# Side-chain replacements in a minibinder against a Sphingomonas receiver domain

The target was a response regulator receiver domain-containing protein from Sphingomonas.

Target sequence: MNRPRSVILLVEDDPLILIHSTMALEDAGYEVIAAVDGEAALGEISRQANIVALFTDVGLPGAVDGVQVAAAVRAAHPSASIVVTSGQDAPNIGVLPEGGLFMAKPYTAAQLRRALGDC

Starting binder, 65 residues: SNLSREKEVLLFIREILEEEIEPAKAEYRAAAKSPEEREIVDEFFAELRTNVRRLIARAMRRVAQ

Structure prediction before any mutation:
């Protein structure tokens, strides 16, 4: 019986960012599950046994935004690192779960790894 | 053969993705507010070019197995 796997949930609808971030996180040794919208992200949050980190865009298509995804991850996976990314606008700090970080897009592989180490 | 067609599709996808890189890079660079932000944009897209090729190569190996 295999032990539960540790995954990073990556929520992003921009295909270039998605390719870059998935590859960078895999190169760092993580298993990555991608979701292109908030609804898919909520499904993965309930399905996965151990999400160790969330990277989510603030502005996601559909009814569920990145702040709602972050709140759901904190509720279901209390120890997960949470990184919220933004292209141009800073999100309202008062809506992020405690300990959440903001990171501007685009970001390098080194910045991704630093965000995981600083969480 | 199905294998040859799958590889042709993957190479076509790589070409499409690579064609999207320069316009996207120009857009991000135009929005950058400092030389430091432009350096981050340049590094991101250099990494992205490498990763697109690596992703397609990985996919091609999987279809060959």
């Amino acid at each position: 019986m295999n032990r539960p796997r540790s995954v990073i949930l990556l929520v992003e609808d921009d295909p270039l960012i998605l390719i870059h971030s998935t590859m960078a996180l895999e190169d760092a040794g993580y298993e990555v599950i991608a979701a292109v919208d908030g609804e898919a992200a909520l499904g993965e949050i309930s399905r996965q046994a151990n999400i160790v980190a969330l990277f989510t865009d603030v502005g996601l298509p559909g009814a569920v935004d990145g702040v709602q995804v972050a709140a759901a991850v904190r509720a279901a996976h209390p120890s997960a690192s949470i990184v919220v990314t933004s292209g141009q606008d800073a999100p309202n700090i008062g809506v992020l779960p405690e300990g959440g970080l903001f990171m501007a897009k685009p970001y390098t592989a080194a910045q991704l790894r630093r965000a995981l180490g600083d969480c | 053969s199905n294998l040859s067609r799958e590889k042709e599709v993957l190479l076509f996808i790589r070409e499409i993705l690579e064609e999207e890189i320069e316009p996207a890079k120009a857009e991000y660079r135009a929005a950058a507010k400092s030389p430091e932000e432009r350096e981050i944009v340049d590094e991101f897209f250099a990494e992205l070019r490498t990763n697109v090729r690596r992703l397609i190569a990985r996919a091609m190996r999987r279809v060959a197995q």

The site comprised a helical stretch of the target from Pro15 to Asp27, loop residues Asp14, Asp89 and Lys105 to Thr108, and the helical Ala109 and Gln111. All structures and effects here were computed, and none was measured. Each mutant was built on and compared with the reference, the best design up to that point, initially the starting binder.

## Y28L

Y28L in helix 1 of the binder was expected to lower affinity for the target. Tyr28 had rested against the target's Lys105 and Pro106, whereas leucine reached only Pro106. The smaller side chain probably covered this loop less well, and tyrosine stayed.

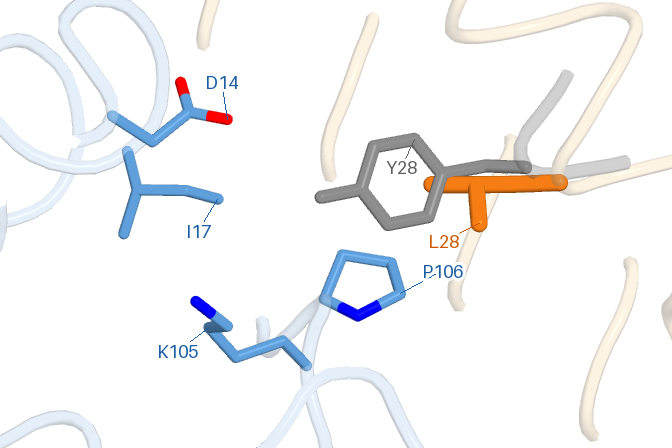
Y28L beside target Asp14, Ile17, Lys105 and Pro106, with the old side chain gray, the new one orange and target residues blue. Here and below, any dashes link polar atoms that lie close in one sampled model; some don't hold up in repeat predictions, and the text doesn't count them.

## E47I/R54M

Mutant E47I/R54M, in helix 2, showed greatly diminished predicted binding and was dropped. Binder Glu47 had hydrogen-bonded to the target's His20 and Ala109 backbone and touched Thr108, while Arg54 had lain against target Met23 and formed a salt bridge with Asp27. The mutant could not be placed reliably on the target. Neither hydrophobic side chain could supply those polar bonds, but their separate costs were unknown.

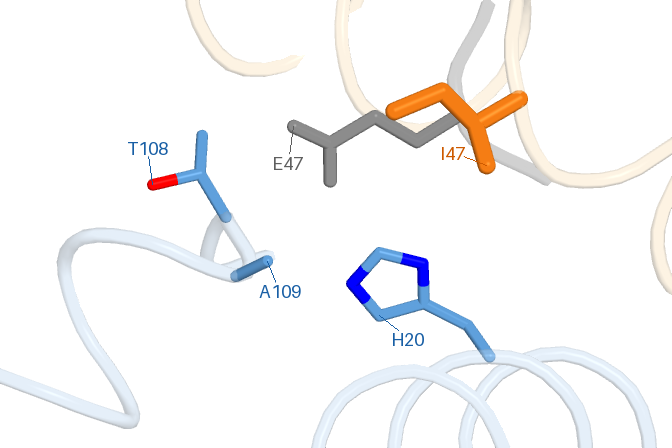
E47I with target His20, Thr108 and Ala109.

## V41I/R58K

With the reference as the baseline, V41I/R58K in helix 2 left predicted affinity about level and was not adopted. Isoleucine met the target's Pro106 as valine had. Lys58 made no lasting contact in place of the salt bridge from Arg58 to target Glu26, suggesting that this bridge contributed little.

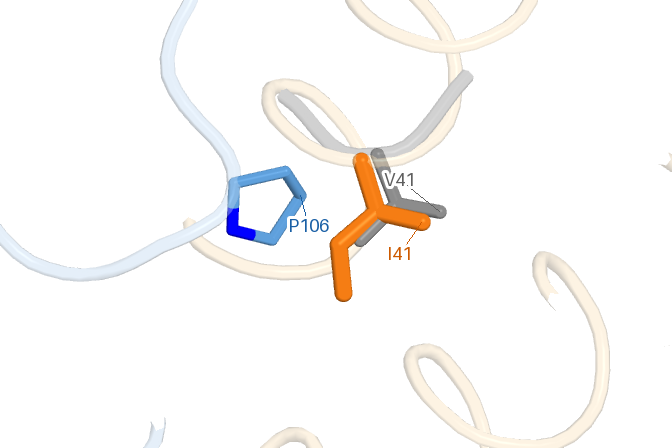
V41I with target Pro106.

## E47Q/L55A

Modelled binding under E47Q/L55A, both in helix 2, was preserved, and the reference stood. Gln47 kept the hydrogen bond to the target's Ala109 backbone and still touched His20 and Thr108, though the His20 hydrogen bond was gone. Ala55 only grazed target Ile19 and Met23, which leucine had covered, and binder Leu48 also lost Ile19. A charge at position 47 therefore seemed dispensable.

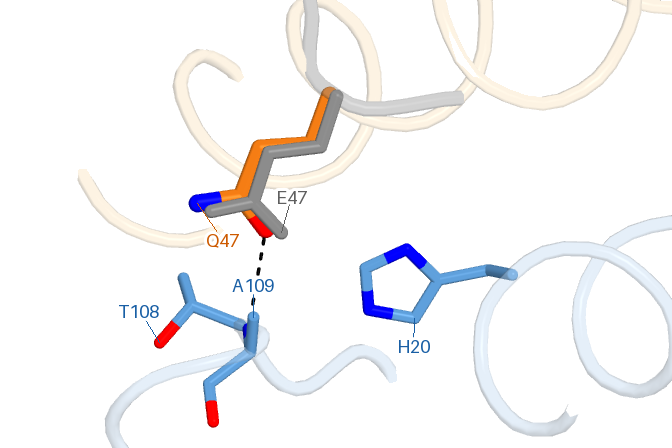
E47Q with target His20, Thr108 and Ala109.

## N51H

When N51H was put into helix 2, predicted affinity held. Asn51 had leaned on the target's Met23. Histidine kept that contact, added target His20 and Ala24, and hydrogen-bonded to the His20 backbone. The extra contacts brought no evident benefit, and the replacement was not kept.

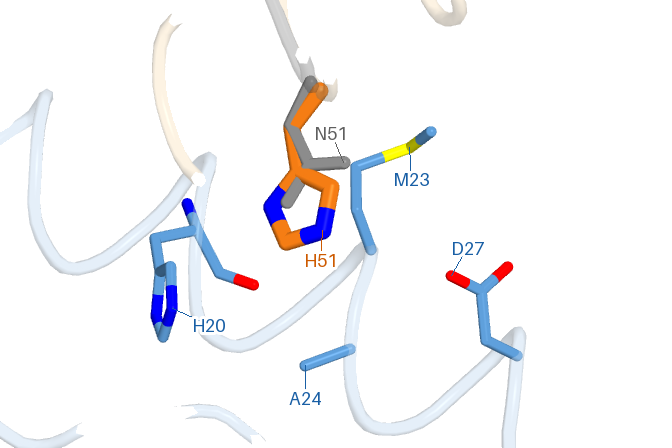
N51H with target His20, Met23, Ala24 and Asp27.

## E43S

E43S in helix 2 was expected to leave affinity intact. Glu43 had lain against the target's Thr108, which the shorter serine hardly reached. That contact appeared to matter little, and the reference was unchanged.

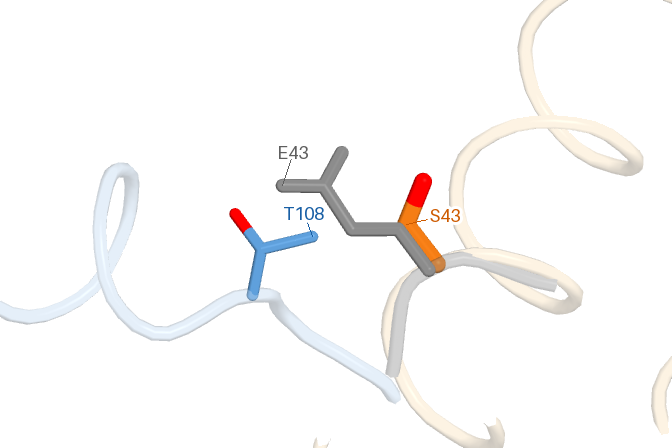
E43S with target Thr108.

## I40V/V41A

Mutant I40V/V41A, in helix 2, had roughly unchanged predicted binding and was set aside. Both isoleucine and valine at position 40 merely skimmed the target's Pro106, Tyr107, Thr108 and Gln111. Ala41 gave up most of valine's contact with Pro106. Together with V41I/R58K, this suggested that position 41 tolerated a range of aliphatic sizes.

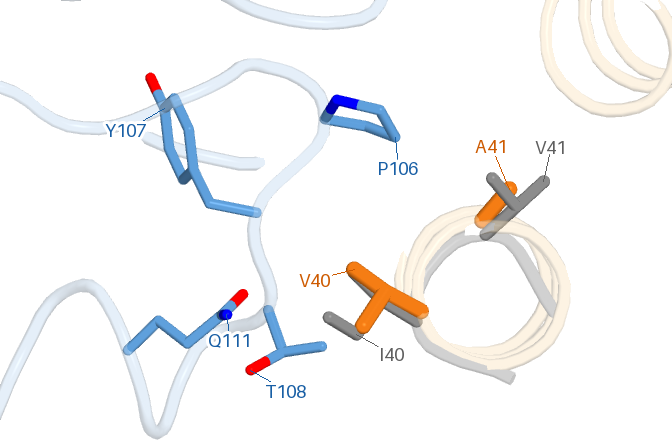
I40V/V41A with target Pro106, Tyr107, Thr108 and Gln111.

## E47Q/L48Y

Against the reference, E47Q/L48Y in helix 2 lowered predicted affinity and was rejected. Gln47 again kept the bond to the target's Ala109 backbone but not the one to His20. Leu48 had touched target Leu16, Ile19 and His20; tyrosine lost His20, while binder Phe44 and Phe45 gained contact with Leu16. Since E47Q had been tolerated alongside L55A, the bulky tyrosine was the likelier cause, although it was never tested alone.

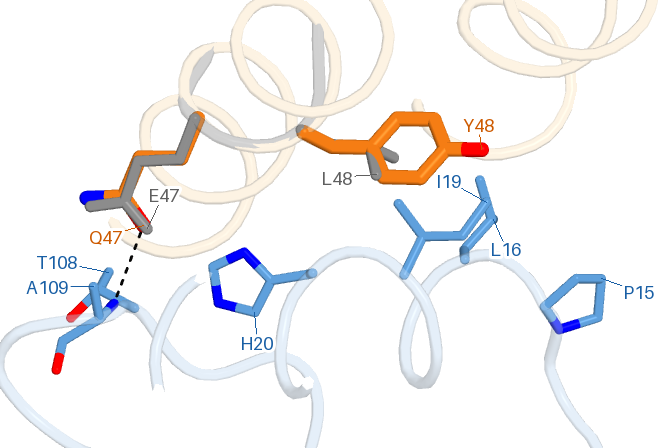
E47Q/L48Y with target Pro15, Leu16, Ile19, His20, Thr108 and Ala109.

## A24E

Predicted binding under A24E, in helix 1, stayed about the same, so alanine remained. Ala24 had only brushed the target's Leu16. Glutamate made fuller contact but brought its negative charge near target Asp14, and the two effects may have cancelled.

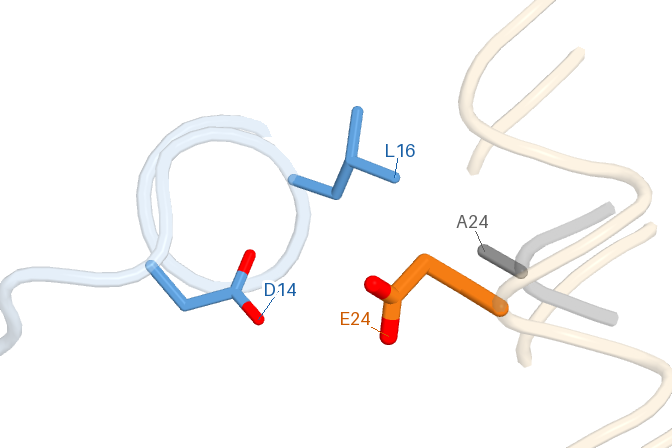
A24E with target Asp14 and Leu16.

## A24G/F44H

With A24G/F44H in the binder, computed affinity held, and the reference stood. Gly24 in helix 1 lost alanine's faint contact with the target's Leu16. In helix 2, Phe44 had sat against target Ile17, His20, Pro106 and Tyr107. Histidine lost Ile17, kept the others and added a hydrogen bond to the Tyr107 backbone.

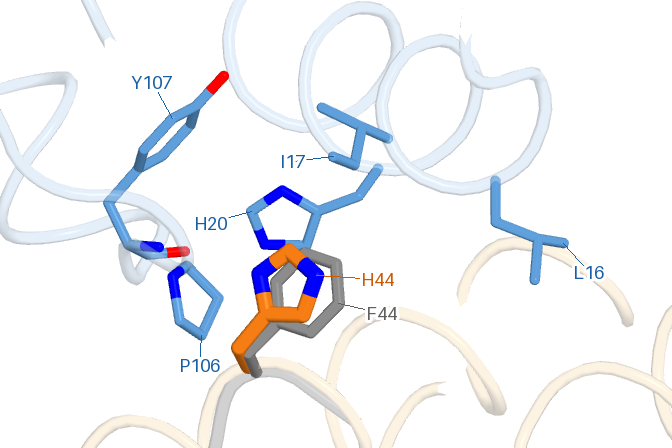
F44H with target Leu16, Ile17, His20, Pro106 and Tyr107.

## L55V

L55V in helix 2 was expected to leave affinity essentially as it was. Valine kept leucine's contact with the target's Met23 but not with Ile19. As in E47Q/L55A, shortening this side chain seemed to cost little. Leucine was retained.

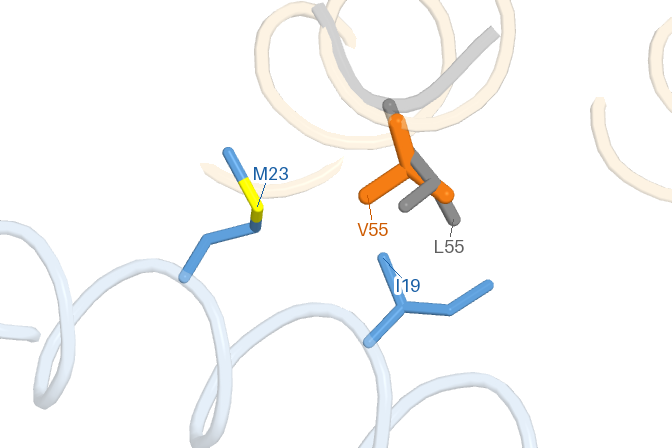
L55V with target Ile19 and Met23.

## F44H

Mutant F44H preserved predicted binding and was not carried forward. On its own, this helix 2 replacement again traded contact with the target's Ile17 for a hydrogen bond to the Tyr107 backbone. The polar bond plausibly offset the lost hydrophobic contact, so either ring served.

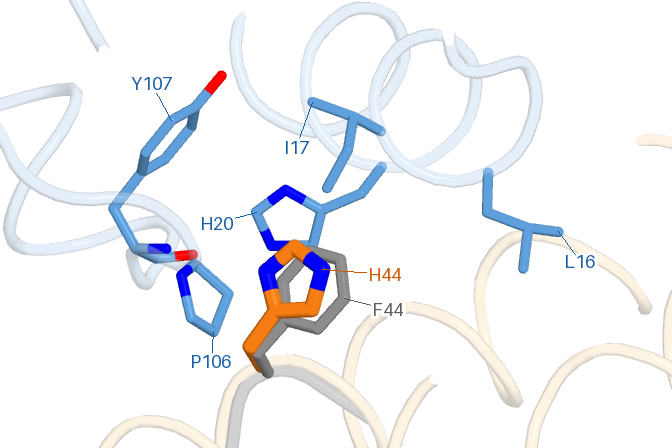
F44H with target Leu16, Ile17, His20, Pro106 and Tyr107.

## N51A

Relative to the reference, N51A in helix 2 raised predicted affinity, and this mutant became the new reference. Alanine touched the target's Met23 just as asparagine had, so the contacts did not explain the gain. Alanine favors helices more than asparagine or histidine does, and it may also have suited methionine's nonpolar surface better.

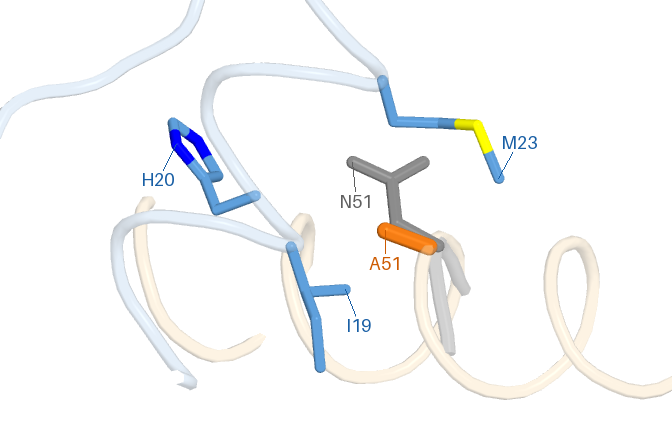
N51A with target Ile19, His20 and Met23.

## E20R/R54E

Modelled binding under E20R/R54E was maintained, and the N51A reference stayed. In helix 1, binder Glu20 had grazed the target's Leu16, and arginine found no steady partner. In helix 2, Glu54 still lay against target Met23 but lost the salt bridge to Asp27. That bridge thus looked dispensable, pointing to position 47 as the likelier source of the E47I/R54M loss.

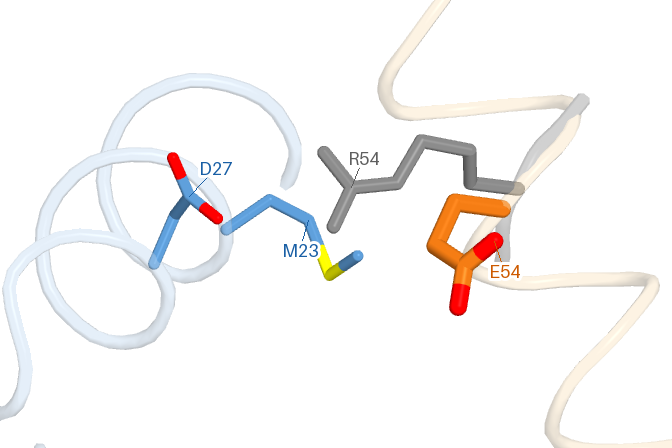
R54E with target Met23 and Asp27.

## Y28W/E47N

When Y28W/E47N was introduced, predicted affinity fell steeply, and the pair was discarded. In helix 1, Tyr28 of this reference touched the target's Pro106, and tryptophan added Ile17. In helix 2, Asn47 scarcely reached target His20 and Ala109, losing glutamate's hydrogen bonds to them and its contact with Thr108. Binder Phe44 lost Pro106, while Ile40 gained Pro106 and Tyr107. Asparagine was probably too short, though the larger tryptophan could have shared the blame.

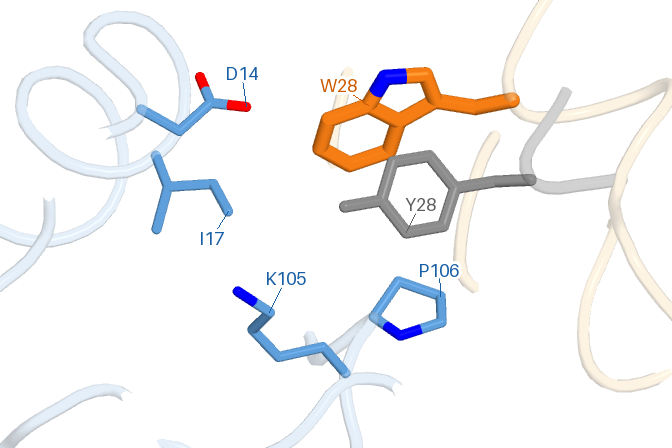
Y28W with target Asp14, Ile17, Lys105 and Pro106.

## I40V/A51R

I40V/A51R in helix 2 was expected to lower affinity sharply and was not kept. Val40 remained as peripheral as isoleucine. Where Ala51 had touched only the target's Met23, arginine added His20, Ala24 and a salt bridge to Asp27. Binder Leu55 gained target Met23, but Glu47 lost close contact with Ala109, and Arg58 lost its bridge to Glu26. I40V had been tolerated earlier with V41A, so the long arginine was the main suspect, perhaps shifting the helix.

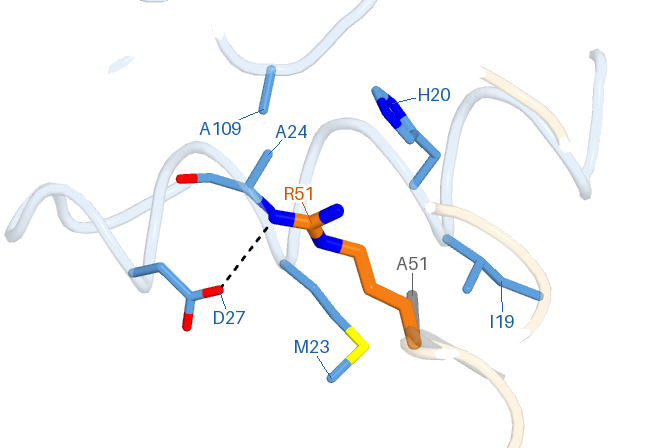
A51R with target Ile19, His20, Met23, Ala24, Asp27 and Ala109.

## E20Q/L48V

Mutant E20Q/L48V showed enhanced predicted binding and became the reference. In helix 1, binder Gln20 lightly touched the target's Pro15 as well as Leu16, which glutamate had grazed. In helix 2, Val48 kept target Leu16 and His20 but released Ile19. Binder Glu37 also came near the like-charged target Asp89. These contacts did not account for the gain. A more compact fit at position 48 or the removal of a charge at position 20 might have helped, but neither replacement was isolated.

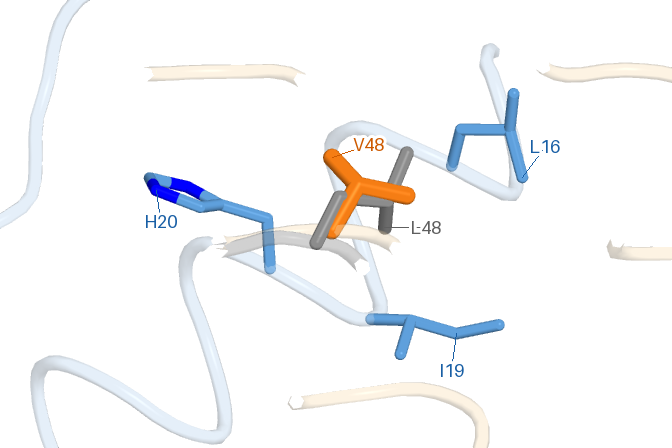
L48V with target Leu16, Ile19 and His20.

## The resulting design

The best design carried E20Q/L48V/N51A. It was predicted to bind far better than the starting binder, with a confidently modelled interface that included a salt bridge from binder loop residue Lys33 to target Asp89.

Final sequence: SNLSREKEVLLFIREILEEQIEPAKAEYRAAAKSPEEREIVDEFFAEVRTAVRRLIARAMRRVAQ

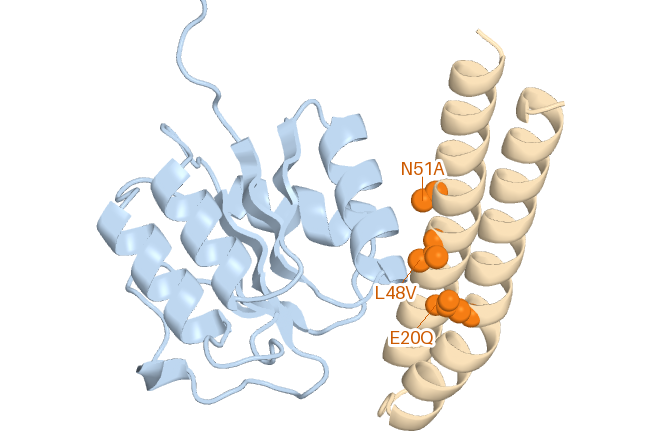
The final complex, with the target pale blue, the binder pale orange and side chains that differ from the start as orange spheres.

## What the predictions favored

Helix 2 of the binder carried most of the interface. The predictions favored a polar side chain at position 47 long enough to hydrogen-bond to the target's Ala109 backbone. Glutamate or glutamine served, whereas pairs containing isoleucine or asparagine there fared much worse. Binder position 44 accepted a phenylalanine or histidine ring against target His20 and Pro106. Tyrosine at binder position 28, beside the same proline, was preferred to leucine.

Facing the target's helix, compact side chains did best: alanine at binder position 51 against Met23, and valine at 48 against Leu16 and His20, the latter only tested together with binder Gln20. Arginine at 51 and tyrosine at 48 looked best avoided, though each was judged within a pair. Binder positions 24, 40, 41, 43 and 55 tolerated change, and the salt bridges from 54 and 58 appeared optional. Adding contacts did not by itself improve predicted binding.